# Reshaping a minibinder for a Ktedonobacter ester cyclase

The target, an ester cyclase from Ktedonobacter: MTTELARGDKDIARQFYERAWNDADESVVDELLAEDFYNHELPDDNGQPHRERYKQAIRDTFTAFPDWKIDVYKIGDEGENVLMRYRCWGTHTGPGMGEPTGKRIEMEGATTVRVANGKIHEFWKRDNSSEAWKKLRSE

The starting binder: DSDKILDKFFDLAIEYLDIRDKLKILKKNGEDKKVIDETRKKFNKLKKDLTKLFKKLKKKGGDPSSLAERFMRILERDADLDD

In silico complex, binder last:
Amino acid sequence: MTTELARGDKDIARQFYERAWNDADESVVDELLAEDFYNHELPDDNGQPHRERYKQAIRDTFTAFPDWKIDVYKIGDEGENVLMRYRCWGTHTGPGMGEPTGKRIEMEGATTVRVANGKIHEFWKRDNSSEAWKKLRSE
Amino acid sequence: DSDKILDKFFDLAIEYLDIRDKLKILKKNGEDKKVIDETRKKFNKLKKDLTKLFKKLKKKGGDPSSLAERFMRILERDADLDD
Repeated sequence: MTTELARGDKDIARQFYERAWNDADESVVDELLAEDFYNHELPDDNGQPHRERYKQAIRDTFTAFPDWKIDVYKIGDEGENVLMRYRCWGTHTGPGMGEPTGKRIEMEGATTVRVANGKIHEFWKRDNSSEAWKKLRSE
Repeated sequence: DSDKILDKFFDLAIEYLDIRDKLKILKKNGEDKKVIDETRKKFNKLKKDLTKLFKKLKKKGGDPSSLAERFMRILERDADLDD
């Protein structure tokens, strides 16, 4: 009982991903990302807080892919770190990311988040999203 | 090909953590030596497979992801703690 309650970090990470990327629920950013949240995969600091950049990513994705889904199919932890494997998919039927192409995209990725005091503080990822986006616009 | 190697690497990385935790629990609970030994063999095989995949990522001329590099530091730490 007590050990399971102390290991809520995986639940926090899974809940965040599922609400953000299945439900388009931007409020989860305010709820579960720490005020000092830092995304190590952002190329340059454009002055906007990383939490707000995450909300924008949710909006942009669901605008272009209204049927977007994520499946977190493996999850593990080490200390404060939670590692997840996920797959995502959607059909480009909405505006955004150019004119709708009607194409379905699928991608897989891995992420690590650092969870402390019930909040996500840091984020790293590796996925094939860049190649998926390029194929969306290629002939 | 690098994406497929990375996908496999991260699948095994999470499996490694699960097996490591299982092994710790089995030892703590004083489980049957045969079960502990079987689990240790899988743990050790995962370590070898992860190391092999990581070397393959480095040899293909691309940088491994920072996420894979971070995970390899965990693997190296475990080798120091659990022989």

All structures here are computer models, and the binding effects are predicted from them rather than measured.

## Along the target's strands

The first variant combines D7→Q, L17→R, D18→S and L67→G, and it is predicted to bind far more loosely than the running best, which is the starting design. It has no reliable modelled pose. Binder D7 had formed a salt bridge with target R85, L17 had rested on the target's G76 and L83, and L67 had covered its A110, T111, T112 and K125. Losing a charge pair and both greasy leucines could be costly, but the blame can't be divided.

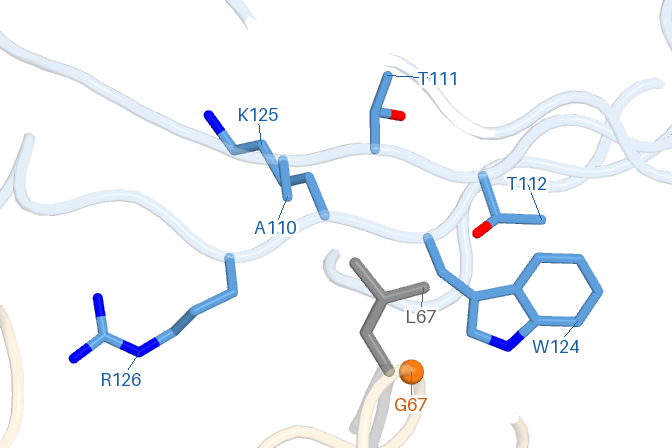
L67→G, laid onto the earlier pose near target A110, T112 and K125, with the old side chain gray, the new one orange and target residues blue. Each close-up shows one of several predicted models, with close polar atoms joined by dashes; some don't hold up in repeat predictions, and the text doesn't count them.

In the prediction, the D21→G variant seems to bind about as strongly as the running best. Glycine removes a negative charge beside target D77, and binder L17 gains contact with target D77 and E78. Relieving that repulsion brings no net predicted benefit, so D21 stays.

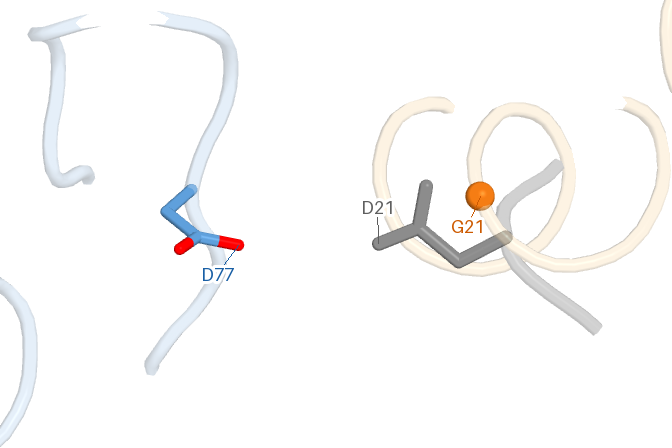
D21→G beside target D77.

Carrying D11→Q and R77→H, the modelled complex appears less stable than the running best. Its pose is uncertain. Binder D11 had paired with target R85, and binder R77 with target E78. The largely neutral replacements can't sustain those salt bridges, though either loss might be responsible.

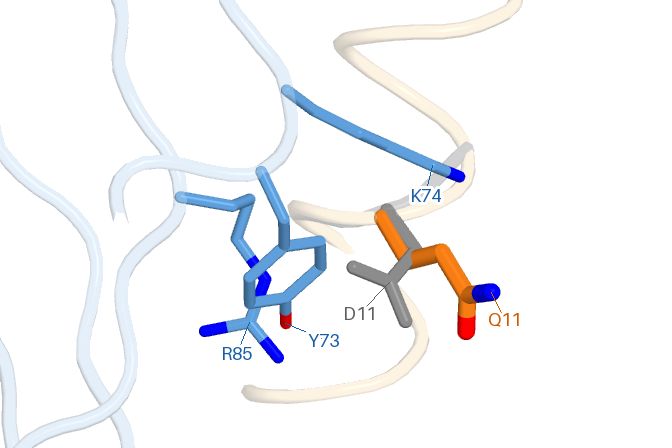
D11→Q, laid onto the earlier pose near target Y73, K74 and R85.

## Around the target's R126 and W124

S65→A is predicted to weaken binding. This serine sits in a binder loop against target R126, and with alanine the binder finds no dependable placement. The hydroxyl may help shape the loop, but the contacts don't settle it.

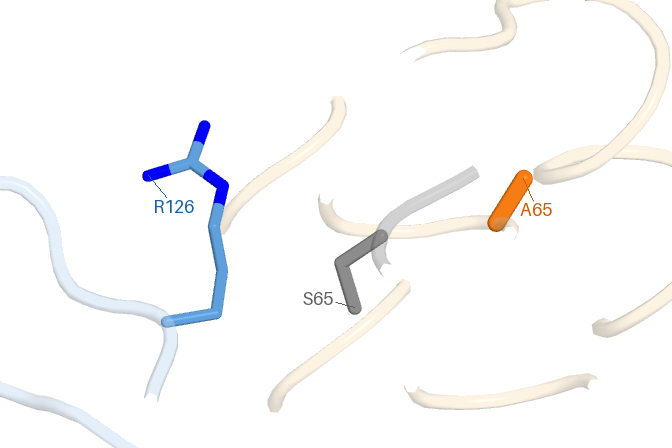
S65→A beside target R126.

With L6→I and R20→K, predicted binding is probably indistinguishable from the running best. Both swaps in the binder's first helix preserve the chemistry: isoleucine still leans on target R126, and lysine keeps the salt bridge to target E78. Neither is kept.

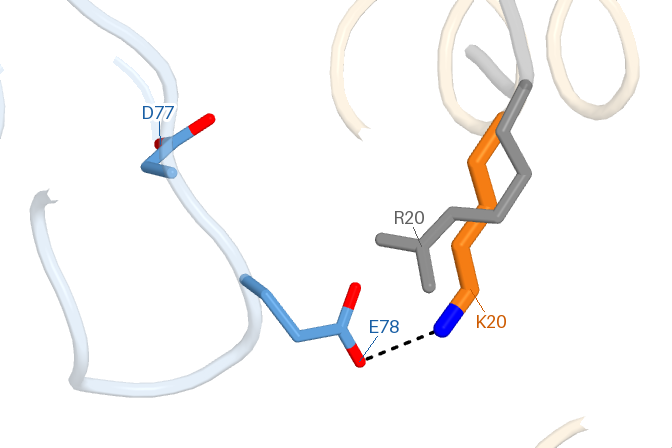
R20→K near target D77 and E78.

The L6→W variant is expected to bind about as strongly as the running best. Tryptophan lies against target R126 just as leucine did, and its large ring finds no new partner. The position seems tolerant of size, and leucine stays.

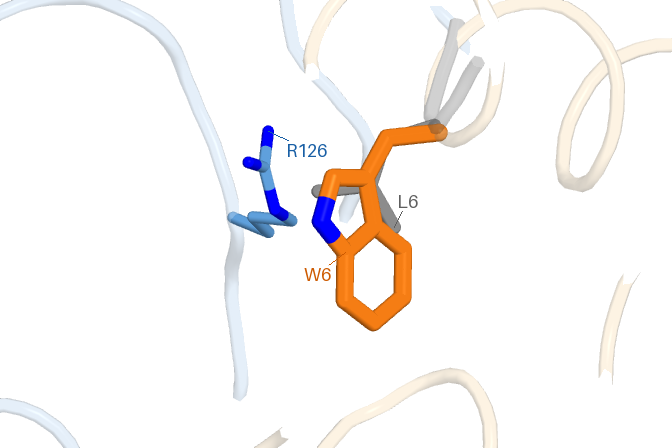
L6→W beside target R126.

With L67→I and R70→Y, the predicted complex appears more stable than the running best. In the binder's third helix, isoleucine keeps contact with target A110, T111 and K125 while trading T112 for W124. Tyrosine gives up arginine's contact with W124, but keeps the hydrogen bond to target N81 and also nestles against that residue. A snugger fit may explain the gain, and both mutations carry forward.

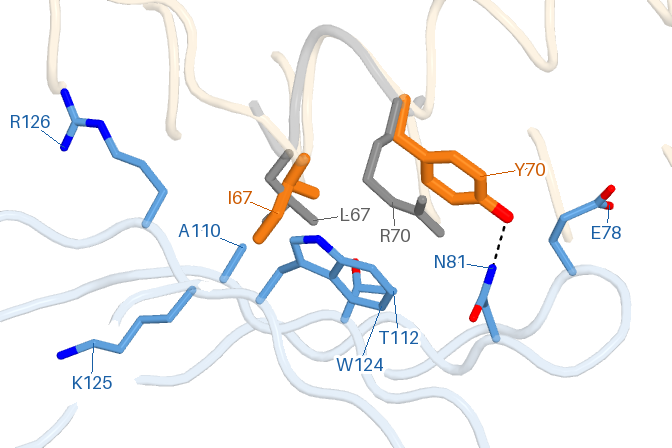
L67→I and R70→Y among target N81, A110, T112, W124 and K125.

D3→R with K33→Q leaves predicted binding essentially unchanged. Binder position 3 swaps its salt bridge to target R126 for a like-charge encounter, perhaps offset by a new hydrogen bond to the backbone of target D127. Position 33, in the second helix, makes no lasting target contact either way. The pair is dropped.

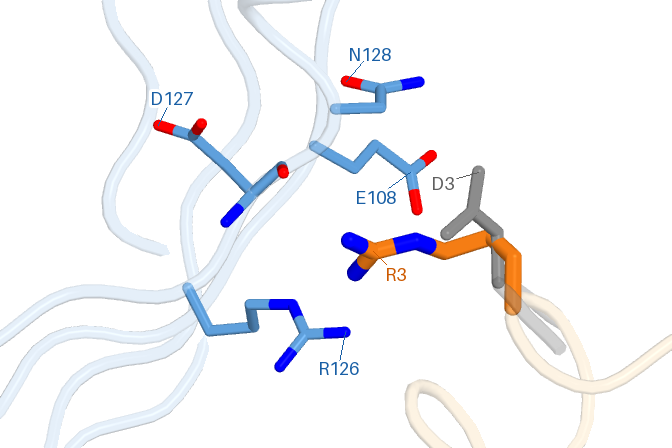
D3→R near target R126, D127 and N128.

## The middle of the interface and the neighboring loop

Next come F10→L, I14→L, I67→L and Y70→H, predicted to make a looser binder than the running best. Binder F10 had spanned the target's R85, A110 and R126, whereas leucine reaches only A110. L14 loses target M84, while L67 keeps the same partners and H70 still hydrogen-bonds to target N81. Losing the broad phenyl ring is a plausible cause, though it isn't tested alone.

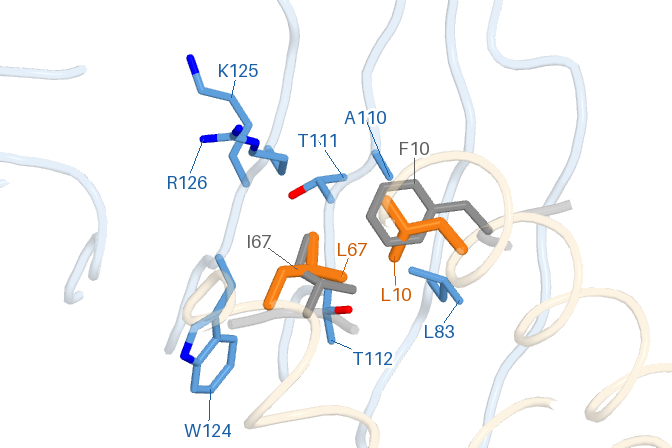
I67→L and F10→L near target L83, A110, W124 and R126.

As modelled, the variant with D11→Q and S66→D seems to bind far less strongly than the running best. The model can't place it with any certainty. Glutamine again removes the binder's charge pair with target R85, and aspartate adds a negative charge where serine had only grazed target E41 and W124. Repulsion from E41 may compound the loss.

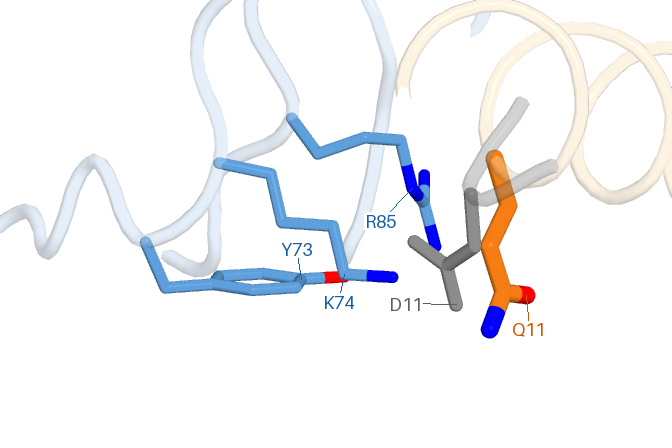
D11→Q near target Y73, K74 and R85.

Carrying I14→N and L17→Y, the complex is predicted to be much less stable than the running best. Binder I14 had filled a patch formed by target K74, I75, L83, M84 and R85. Asparagine hydrogen-bonds to the L83 backbone but keeps only K74 and L83 as neighbors, while tyrosine extends from target G76 to D77 and E78. The new hydrogen bond apparently can't make up for the lost nonpolar cover, though the tyrosine may share the blame.

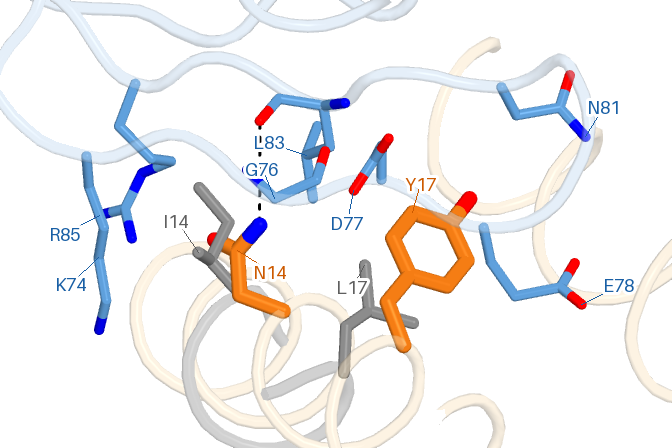
I14→N and L17→Y near target K74, G76, D77, E78, L83 and R85.

G61→A with D63→L weakens binding in the prediction. These binder loop positions hardly engage the target, with D63 just brushing its R126. Yet binder F10 and S65 both lose contact with R126, and L17 leaves target G76, which suggests that an altered loop shifts how the binder sits.

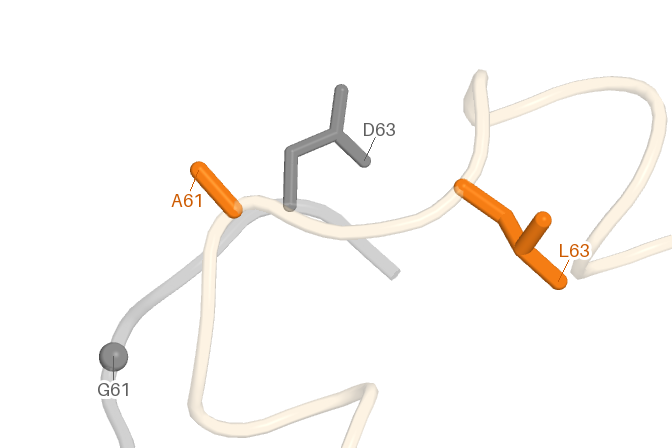
D63→L and G61→A, with the old binder laid onto the new pose and no target residue close enough to draw.

## From the target's I75 to E78

The D18→N variant is predicted to bind more tightly than the running best. The aspartate in the binder's first helix had no consistent partner, but asparagine hydrogen-bonds to the backbone of target I75, and binder L17 picks up target L83. An amide can donate a hydrogen bond where a charged carboxylate can't, which may be the advantage. N18 joins the running best.

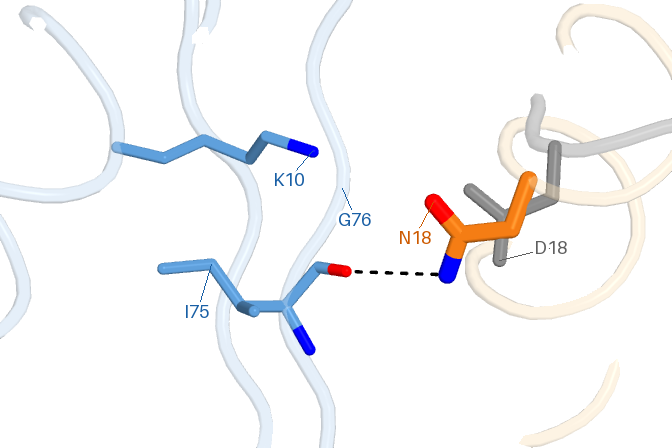
D18→N near target K10, I75 and G76.

The variant with I14→M and D63→Y is expected to bind far less strongly than the running best. No trustworthy pose emerges. Flexible methionine replaces the branched side chain over target I75 and L83, and bulky tyrosine replaces a loop residue that here had a backbone hydrogen bond with target R126. Either could upset the fit.

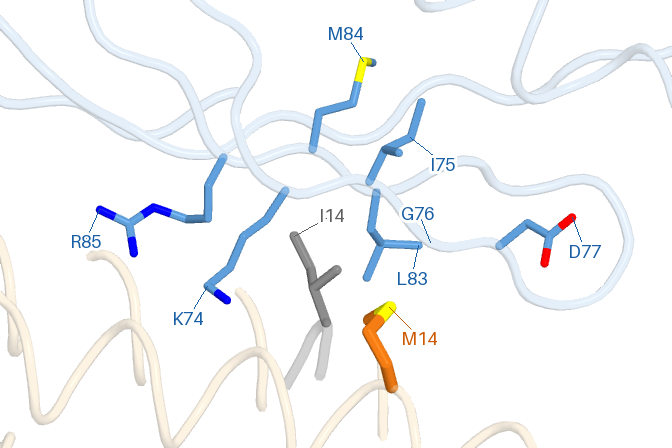
I14→M near target K74, I75, L83, M84 and R85.

With D21→A, S65→P, Y70→F and R77→K, the modelled complex appears much less stable than the running best. Phenylalanine touches target N81, T112 and W124 but lacks the hydroxyl to hydrogen-bond with N81, and lysine fails to keep the salt bridge to target E78. Proline still meets target R126, and alanine removes the repulsion with target D77. The lost polar links may matter most, despite new salt bridges from binder D11 to target K74 and binder K24 to target E78.

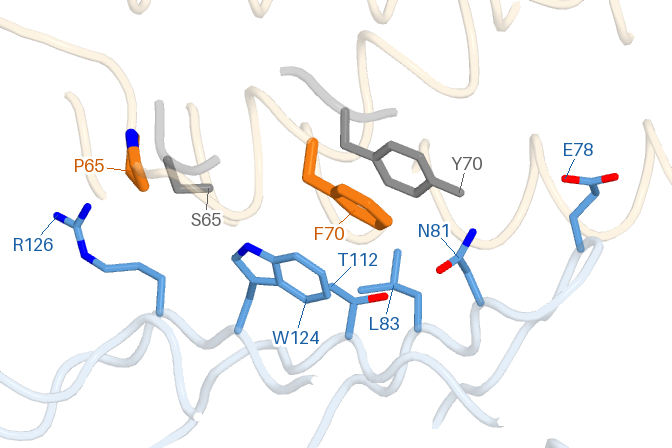
Y70→F and S65→P near target N81, T112, W124 and R126.

I74→V has no appreciable effect on predicted binding. The shorter side chain in the binder's third helix still reaches target E78, while binder L17 trades target L83 for E78. Isoleucine stays.

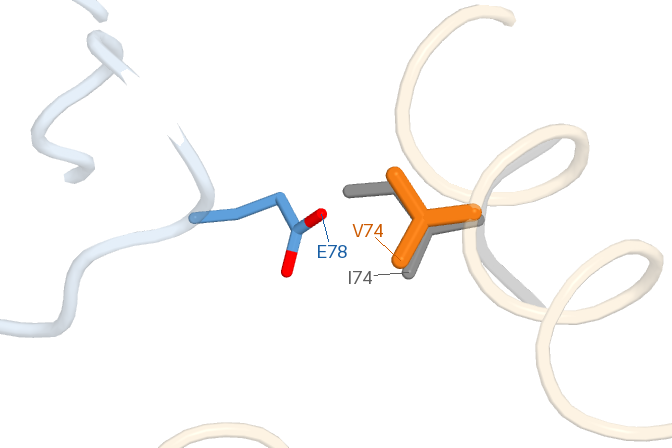
I74→V beside target E78.

## The binder's first helix

With D3→R, L6→E, D7→N and I14→V together, the variant is predicted to bind more tightly than the running best. Binder R3 turns a repulsion with target E131 into a salt bridge and touches target N128, while E6 takes over the salt bridge to target R126. N7 gives up its charge pair with target R85 but stays against it, and hydrogen-bonds to target E108, which had faced a like charge. V14 still covers target K74, I75 and L83, and binder D11 gains a hydrogen bond to target Y73.

Better charge matching is a likely explanation. R3 brought no predicted gain earlier, so it may depend on these neighbors. All four mutations carry forward.

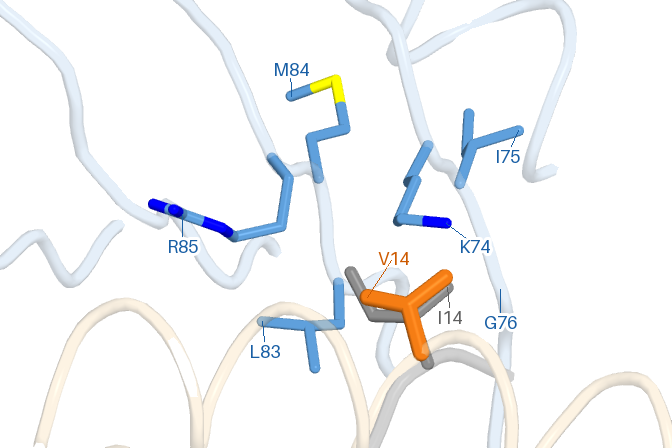
I14→V near target K74, I75, L83 and R85.

The variant with F10→Y, L17→E, D63→E and P64→E is expected to bind far less strongly than the running best. Its placement is unresolved. Glutamate puts a negative charge where binder L17 had touched the target's G76, acidic D77 and greasy L83, a likely mismatch. Tyrosine adds a hydroxyl to the ring near target A110, and the loop changes beside target R126 may also contribute.

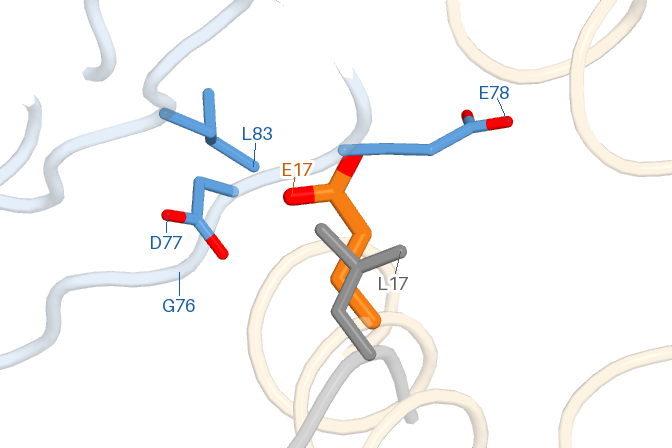
L17→E near target G76, D77, E78 and L83.

## What the target wants

The best design carries D3→R, L6→E, D7→N, I14→V, D18→N, L67→I and R70→Y. It is predicted to bind far better than the start, with a confidently modelled interface.

Its sequence: DSRKIENKFFDLAVEYLNIRDKLKILKKNGEDKKVIDETRKKFNKLKKDLTKLFKKLKKKGGDPSSIAEYFMRILERDADLDD

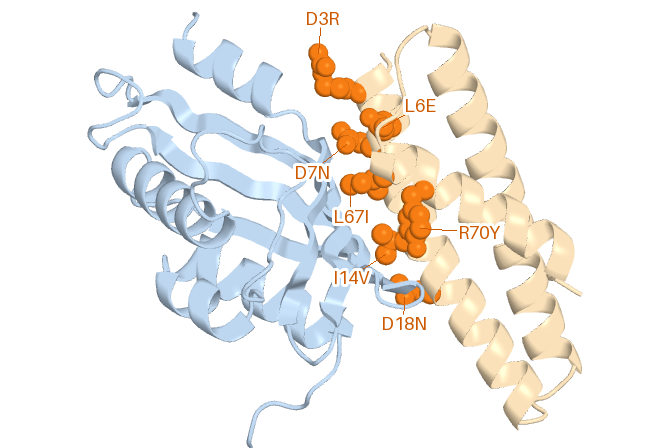
The final complex, with the target pale blue, the binder pale orange and side chains that differ from the start as orange spheres.

The predictions favor a nonpolar center on the binder: phenylalanine at 10 over target R85, A110 and R126, valine or isoleucine at 14 and leucine at 17 around target L83, and isoleucine at 67 against target A110 and W124.

Around that center they favor matched polar partners. Binder R3, E6 and D11 pair with target E131, R126 and R85, respectively, and binder R20 and R77 with target E78. Binder N7 and Y70 hydrogen-bond to target E108 and N81, and N18 to the target's I75 backbone, the only predicted gain traced to a single mutation.

They disfavor alanine at binder position 65 and, on the weaker evidence of combined mutations, polar or charged residues at 14 and 17, removing the charge at 11, shrinking F10, giving up R77, and remodelling the loop around 63.